Replacements in a minibinder for holo-[acyl-carrier-protein] synthase

The target is bacterial holo-[acyl-carrier-protein] synthase: MIVGLGIDVARVDRIEDYLNRFGDRFIARVCTESEQREAARYSHTKSKANHLAGRIAAKEAASKALGTGFSGGVSWKDFEIVRQAGGCPLLRATGVAAQKMSQRGVSNVVLSISHDGGIAAAVVVFEGE

The starting binder is: QKVFKEDDEGFNELFDYLQERFEKDPEFAAAARKKSGETDPGASLLRARFDLMYEIFDAQKAAQ

Predicted starting complex, target first:
Amino acid sequence: MIVGLGIDVARVDRIEDYLNRFGDRFIARVCTESEQREAARYSHTKSKANHLAGRIAAKEAASKALGTGFSGGVSWKDFEIVRQAGGCPLLRATGVAAQKMSQRGVSNVVLSISHDGGIAAAVVVFEGE
Amino acid sequence: QKVFKEDDEGFNELFDYLQERFEKDPEFAAAARKKSGETDPGASLLRARFDLMYEIFDAQKAAQ
């Protein structure tokens, strides 16, 4: 049973602007340490922005699927996008986000990310029994 | 009126200050969302926050 659904789109050029102005400070506020290490592997600001736009859209979509946004103690770092073998992204949740997901009966999370035309899009579905 | 240096400490202080203000002042948050062009009521204020940080840092530099 679907118990939550969220979608978001993020402009790559906007993320690129934030990286150009704020650099690692920007990344440090929205990404987990593991995500920061992954982002650091991108040597060009545009490719890094493209990567981060997908991660940001995914976390936005997750917060919408939860129905909270980033309020009530739900933090950007409560969500982590992990690359699986074969390149599929997975969403992990911790902290307050995980607690609220459990309270809603979420037993599985499906995530898809796509990029086109300077836009990153992400869809998150929460499934439960 | 607070002055925030554009260094690691000042960035973090301003970032947190704007988070607190968005939570405590719905009119301020709504205005910031509108100014950023964000029309999705479910979307976070992250983009609005960074846009304001640009403006605040730039305004402080211009005032010196």
């Amino acid at each position: 049973m679907i118990v939550g659904l969220g979608i978001d789109v993020a402009r790559v050029d906007r993320i690129e602007d934030y990286l150009n102005r704020f650099g690692d400070r920007f990344i440090a506020r929205v990404c987990t340490e593991s995500e920061q290490r992954e982002a650091a592997r991108y040597s060009h600001t545009k490719s890094k922005a493209n990567h981060l736009a997908g991660r940001i859209a995914a976390k936005e979509a997750a917060s919408k699927a939860l129905g909270t946004g980033f309020s009530g103690g739900v933090s950007w770092k409560d969500f982590e996008i992990v690359r699986q073998a074969g390149g599929c992204p997975l969403l992990r949740a911790t902290g307050v986000a995980a607690q609220k997901m459990s309270q809603r009966g979420v037993s599985n999370v499906v995530l898809s990310i796509s990029h086109d035309g300077g836009i990153a899009a992400a869809v998150v579905v929460f499934e439960g029994e | 009126q607070k002055v925030f240096k554009e260094d690691d400490e000042g960035f973090n202080e301003l970032f947190d200050y704007l988070q607190e203000r968005f939570e405590k002042d719905p009119e301020f948050a709504a205005a910031a969302r509108k100014k950023s062009g964000e029309t999705d009521p479910g979307a976070s204020l992250l983009r609005a926050r960074f846009d304001l940080m640009y403006e605040i840092f730039d305004a402080q530099k211009a005032a010196q």

All structures and outcomes here are computed predictions, untested by experiment.

If we introduce p.Arg47Ile + p.Tyr54Arg + p.Asp58Tyr into the starting binder, our first working design, should we expect improvement?

Prediction: No, expect a steep decline. The variant cannot be placed reliably on the target. It gives up the side chains that form salt bridges with target Asp8 and Arg21, and a ring lying against target Tyr18 and Phe22. Any of these helix 3 replacements could be responsible.

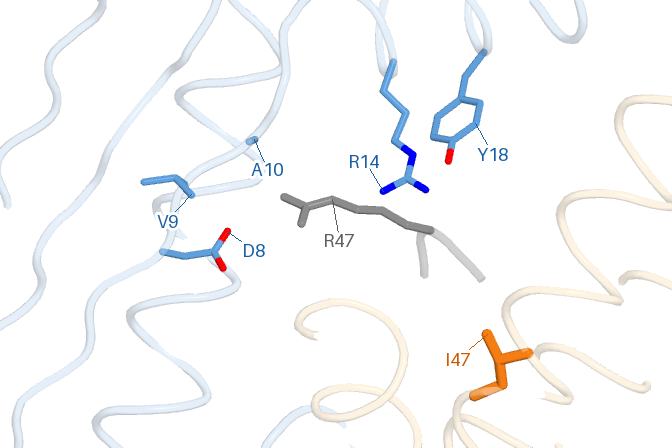
Binder p.Arg47Ile, overlaid on the earlier pose near target Asp8, Arg14 and Tyr18, with the old side chain gray, the new orange and target residues blue. Dashes in these pictures mark polar contacts in a single prediction; some don't hold up in repeat predictions, and the text doesn't count them.

Is the binder improved by p.Arg47Tyr alone?

Prediction: It appears so, and this becomes the working design. Arginine pairs with target Asp8 but sits close to the similarly charged target Arg14. Tyrosine rests against target Arg14, Ile15 and Tyr18. Added nonpolar contact and relief of repulsion probably outweigh the lost salt bridge.

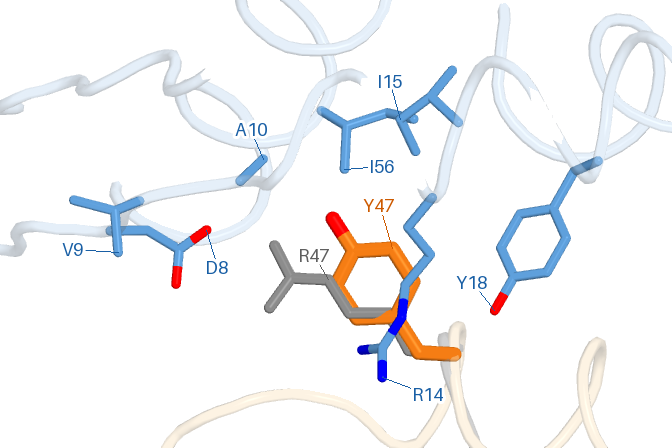
Binder p.Arg47Tyr with target Asp8, Arg14, Ile15 and Tyr18.

Should p.Phe11His + p.Leu46Met + p.Met53Phe bind more tightly than the working design?

Prediction: No, binding is much weaker, with no dependable pose. Originally, binder Phe11 in helix 1 lies against target Phe22, Arg25 and Arg29, Leu46 meets target Val30 and Trp76, and Met53 only grazes target Phe22. Disturbed nonpolar packing is plausible, but the replacements cannot be judged separately.

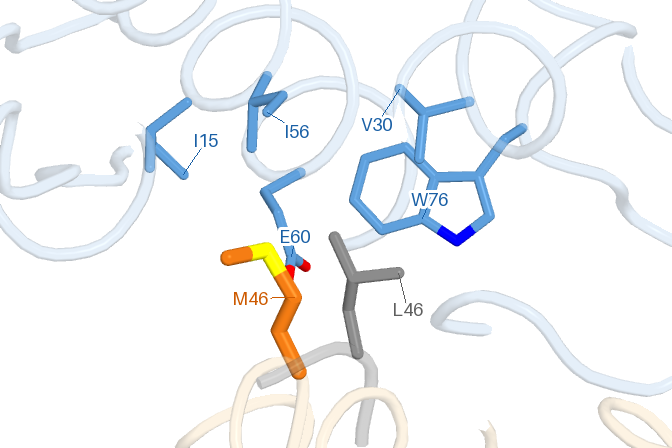
Binder p.Leu46Met among target Val30, Ile56 and Trp76.

How would you characterise the effect of p.Ser44Trp + p.Leu46Phe + p.Tyr47Asp?

Prediction: Strongly unfavourable for binding. Binder Phe46 reaches more of the target's nonpolar surface, but Trp44 loses the loop serine's hydrogen bonds to target Glu60, and Asp47 loses tyrosine's packing against target Ile15 and Tyr18. Extra contact at one position evidently does not guarantee an overall gain.

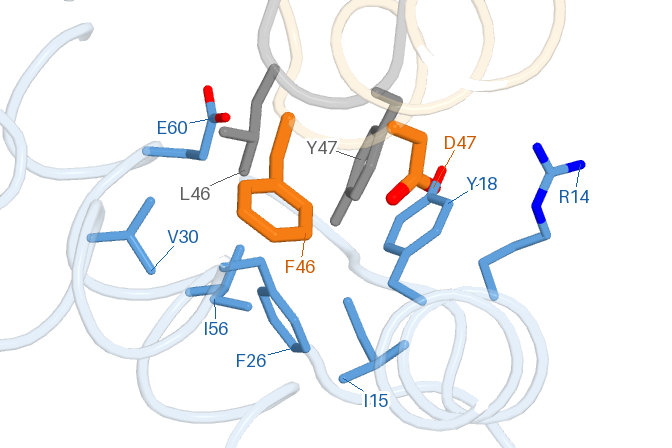
Binder p.Leu46Phe + p.Tyr47Asp with target Arg14, Ile15, Tyr18 and Phe26.

Does p.Tyr47Lys strengthen or weaken the modelled complex?

Prediction: It weakens it. Lysine loses the contacts with target Ile15 and Tyr18 and returns a positive charge beside target Arg14, without the original arginine's salt bridge. This supports the inference that an uncharged ring suits the site.

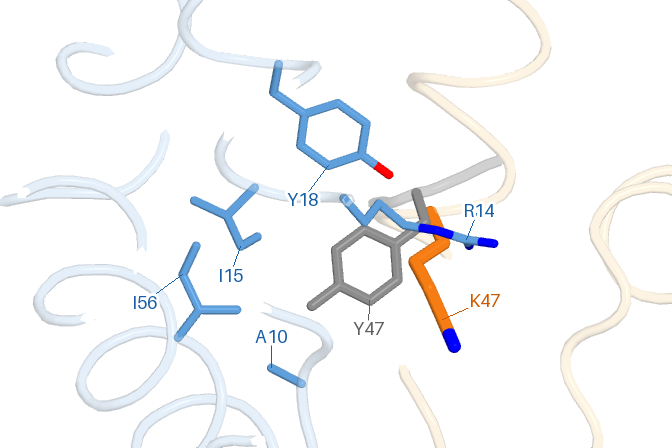
Binder p.Tyr47Lys beside target Arg14, Ile15 and Tyr18.

Is p.Asp40Glu + p.Phe50Glu + p.Tyr54Phe expected to bind more tightly or more loosely than the working design?

Prediction: More loosely. Binder Glu40 lacks aspartate's salt bridge to target Lys64. Glu50 puts a charge against target Tyr18 and Phe26, probably at a cost, and loses contact with target Phe22. Phe54 keeps tyrosine's contacts with target Arg21 and Phe22.

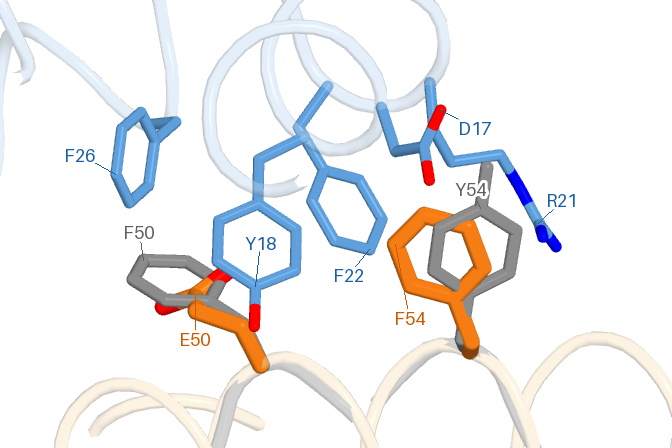
Binder p.Phe50Glu + p.Tyr54Phe facing target Tyr18, Arg21, Phe22 and Phe26.

If we introduce p.Tyr54Met, should we expect improvement?

Prediction: No, expect a large decline. Tyrosine lies against target Arg21 and Phe22, whereas methionine meets Phe22 and Arg25 in a shifted pose. Binder Glu6 and Asp8 also switch arginine partners, suggesting that position 54 helps set the binder's alignment.

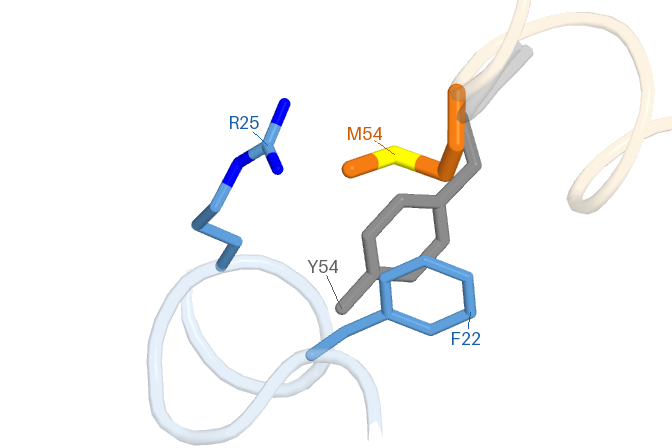
Binder p.Tyr54Met near target Phe22 and Arg25, with the old binder overlaid on the new pose.

Is the binder improved by p.Phe50Leu?

Prediction: It appears so, and the replacement is carried forward. Leucine keeps phenylalanine's contacts with target Tyr18, Phe22 and Phe26, while binder Phe11 trades contact with target Arg29 for Phe26. The smaller side chain may let this aromatic cluster fit together better.

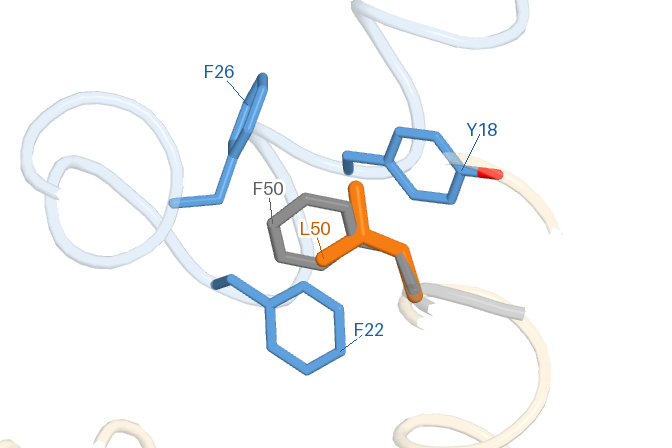
Binder p.Phe50Leu against target Tyr18, Phe22 and Phe26.

Should p.Asn12Tyr + p.Ser36Glu + p.Ala43Arg bind more tightly than the working design?

Prediction: No, binding is weaker. Binder Glu36 and Arg43 gain salt bridges to target Arg14 and Asp8, respectively. However, position 36 loses its backbone hydrogen bond to Arg14, Arg43 approaches the positive target Lys64, and Tyr12 loses asparagine's hydrogen bond to target Arg29. Together these costs may outweigh the new pairings.

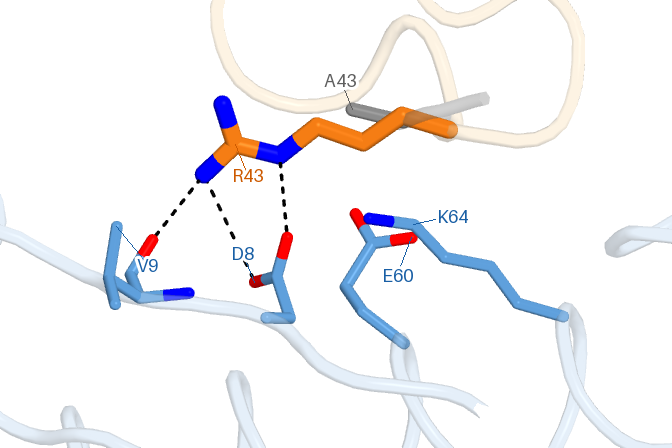
Binder p.Ala43Arg near target Asp8, Glu60 and Lys64.

How would you characterise the effect of p.Phe15Ser?

Prediction: Unfavourable, as binding suffers. The phenylalanine in helix 1 rests against target Arg29. With serine, the binder adopts another pose, where this residue only brushes target Phe70 and Trp76. The ring may help hold helix 1 in place.

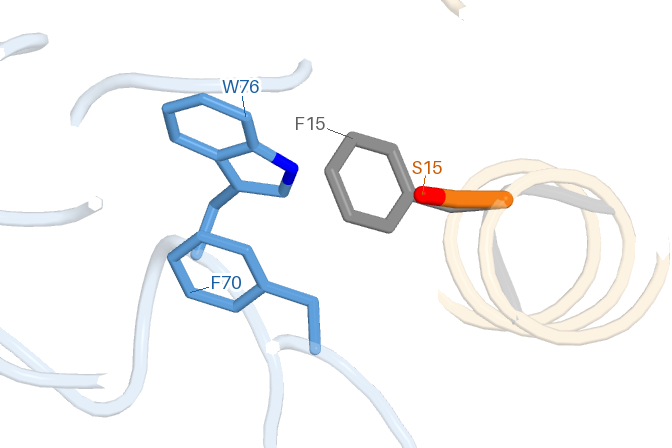
Binder p.Phe15Ser near target Phe70 and Trp76, with the old binder overlaid on the new pose.

Does p.Phe15Tyr strengthen or weaken the modelled complex?

Prediction: It weakens it greatly. The pose again changes, with tyrosine leaving target Arg29 to hydrogen-bond with target Glu60 and lie against Phe70 and Trp76. In this design, the hydroxyl may encourage a competing arrangement.

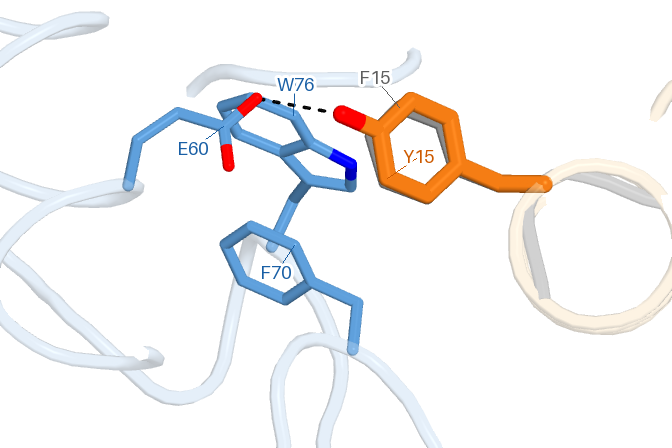
Binder p.Phe15Tyr with target Glu60, Phe70 and Trp76, the old binder overlaid on the new pose.

Is p.Lys5Pro + p.Leu50Ile + p.Tyr54Lys expected to bind more tightly or more loosely than the working design?

Prediction: More tightly, and all three replacements are kept. Binder loop position 5 has no lasting target contact before or after. Ile50 retains leucine's aromatic neighbours, while Lys54 keeps contact with target Arg21 and Phe22 but not Tyr18. Binder Glu6, Leu46 and Asp51 gain contacts with target Phe22, Phe26 and Tyr18, respectively, though Asp51 loses its salt bridge to target Arg14. A snugger fit is plausible, but no single replacement can take credit.

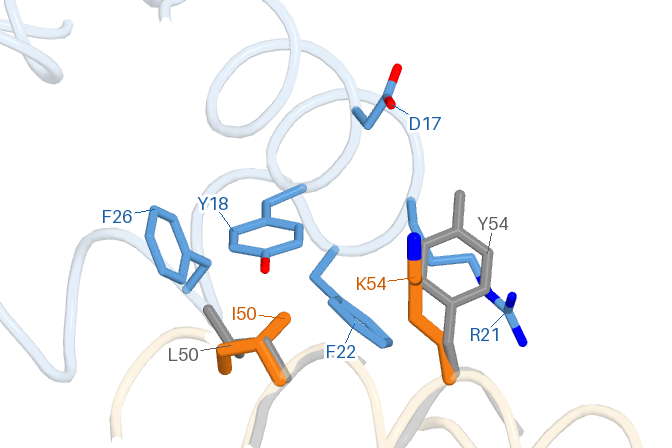
Binder p.Leu50Ile + p.Tyr54Lys with target Tyr18, Arg21, Phe22 and Phe26.

If we introduce p.Asp7Arg, should we expect improvement?

Prediction: No, expect a severe decline, with no trustworthy pose. The loop aspartate only skims target Arg25, so direct contacts explain little. Reversing a charge near the target's arginine-rich helix may cause repulsion.

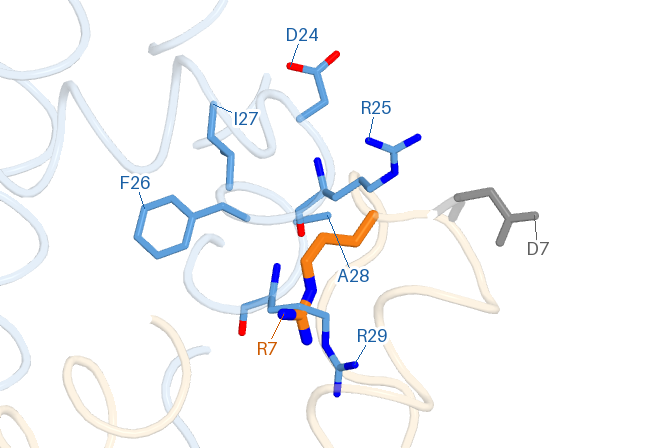
Binder p.Asp7Arg overlaid on the earlier pose near target Arg25 and Arg29.

Is the binder improved by p.Asp40Val?

Prediction: It appears not; binding worsens. The loop aspartate pairs with target Lys64 despite lying near the negative target Asp8. Valine makes no sustained contact, suggesting that the salt bridge is worth the repulsion.

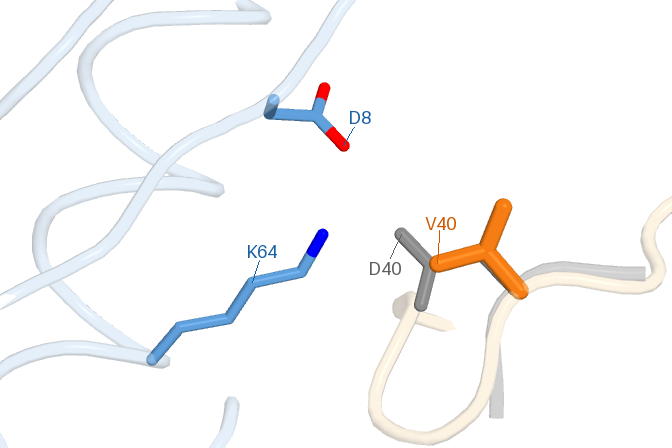
Binder p.Asp40Val near target Asp8 and Lys64.

Should p.Phe15Tyr, made in the present working design, bind more tightly?

Prediction: No, binding is essentially unchanged, and phenylalanine stays. This time tyrosine rests against target Arg29 just as phenylalanine does. The replacements adopted since its earlier test may secure the pose, showing how an outcome can depend on the surrounding sequence.

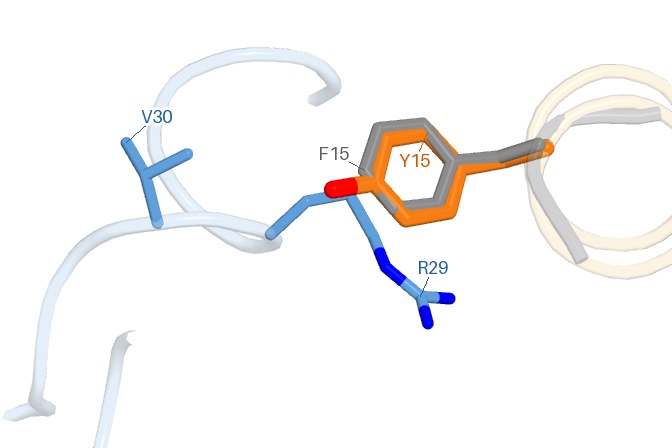
Binder p.Phe15Tyr beside target Arg29 and Val30.

How would you characterise the effect of p.Asn12Gln?

Prediction: Unfavourable for binding. Asparagine in helix 1 hydrogen-bonds to target Arg29, whereas glutamine merely lies against it. The extra methylene probably moves the amide out of position.

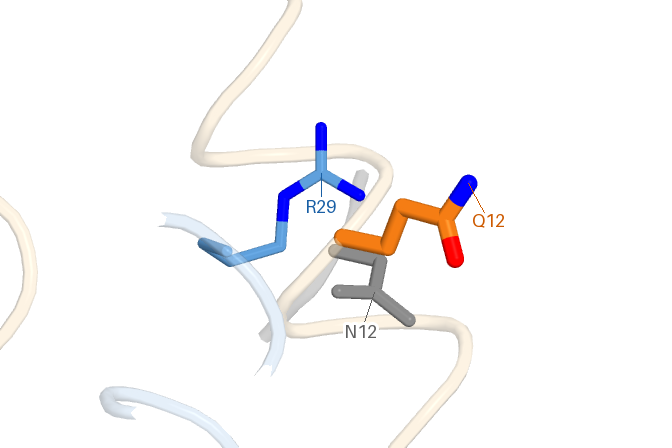
Binder p.Asn12Gln next to target Arg29.

Does p.Asp7Trp + p.Asp40Glu + p.Leu46Phe strengthen or weaken the modelled complex?

Prediction: It weakens it sharply, leaving the pose uncertain. The variant removes a negative charge near target Arg25, lengthens the partner of target Lys64, and enlarges the side chain meeting target Phe26, Val30 and Trp76. Their individual costs remain unknown.

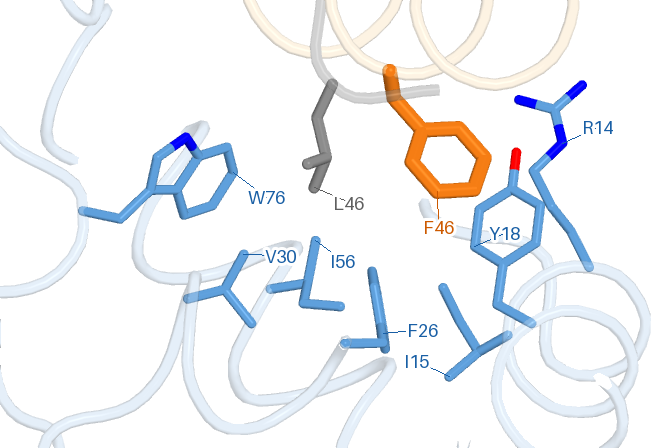
Binder p.Leu46Phe overlaid on the earlier pose among target Phe26, Val30 and Trp76.

Is p.Lys54Phe expected to bind more tightly or more loosely than the working design?

Prediction: Far more loosely, and no credible pose emerges. Lysine lies along target Arg21 and Phe22. Earlier designs accommodate tyrosine here, so ring size alone is a poor explanation. A polar tip may matter, but the contacts do not settle this.

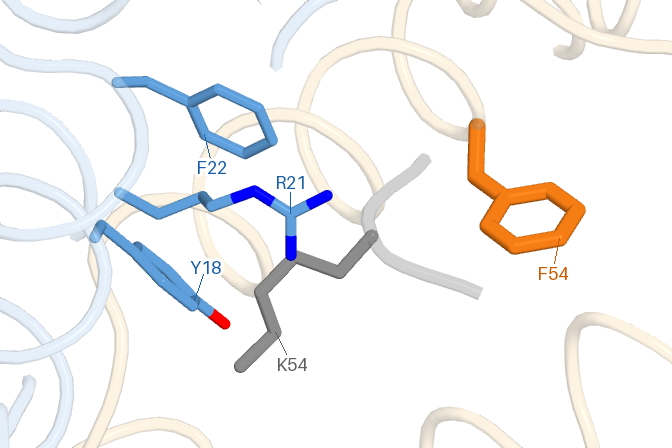
Binder p.Lys54Phe overlaid on the earlier pose near target Tyr18, Arg21 and Phe22.

The best design carries p.Lys5Pro + p.Arg47Tyr + p.Phe50Ile + p.Tyr54Lys. It has a confidently modelled interface and is predicted to bind far better than the starting binder.

Its sequence is: QKVFPEDDEGFNELFDYLQERFEKDPEFAAAARKKSGETDPGASLLYARIDLMKEIFDAQKAAQ

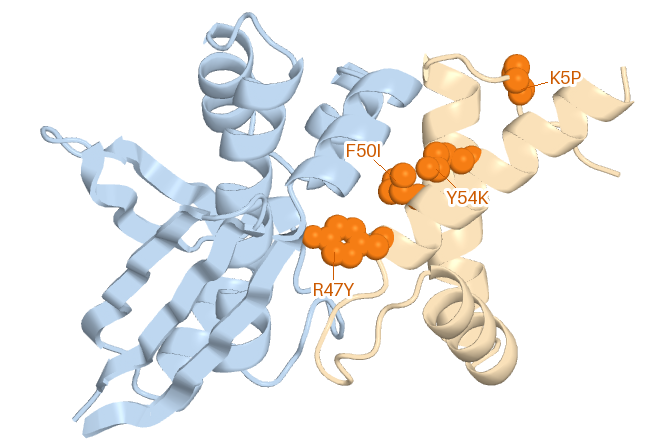
The final complex, with the target pale blue, the binder pale orange and side chains that differ from the start as orange spheres.

Against this target, the predictions favour a nonpolar centre bordered by acidic and hydrogen-bonding residues. In binder helix 3, they favour tyrosine at 47 against target Arg14, Ile15 and Tyr18, and leucine or isoleucine at 50 against target Tyr18, Phe22 and Phe26. Binder Leu46 and Phe11 extend this centre, although neither is tested alone. At 54, the better designs carry tyrosine or lysine beside target Arg21 and Phe22.

Around the edge, the predictions favour binder Asn12 and Phe15 against target Arg29, and Asp40 against target Lys64. The best design also keeps binder Glu6, Asp8, Asp16 and Asp58 paired with target arginines, and Ser44 hydrogen-bonded to target Glu60.

The predictions disfavour positive charge at binder positions 7 and 47, methionine or phenylalanine at 54, serine at 15, a longer amide at 12, and loss of the acid at 40. Tyrosine at 15 is neutral at best.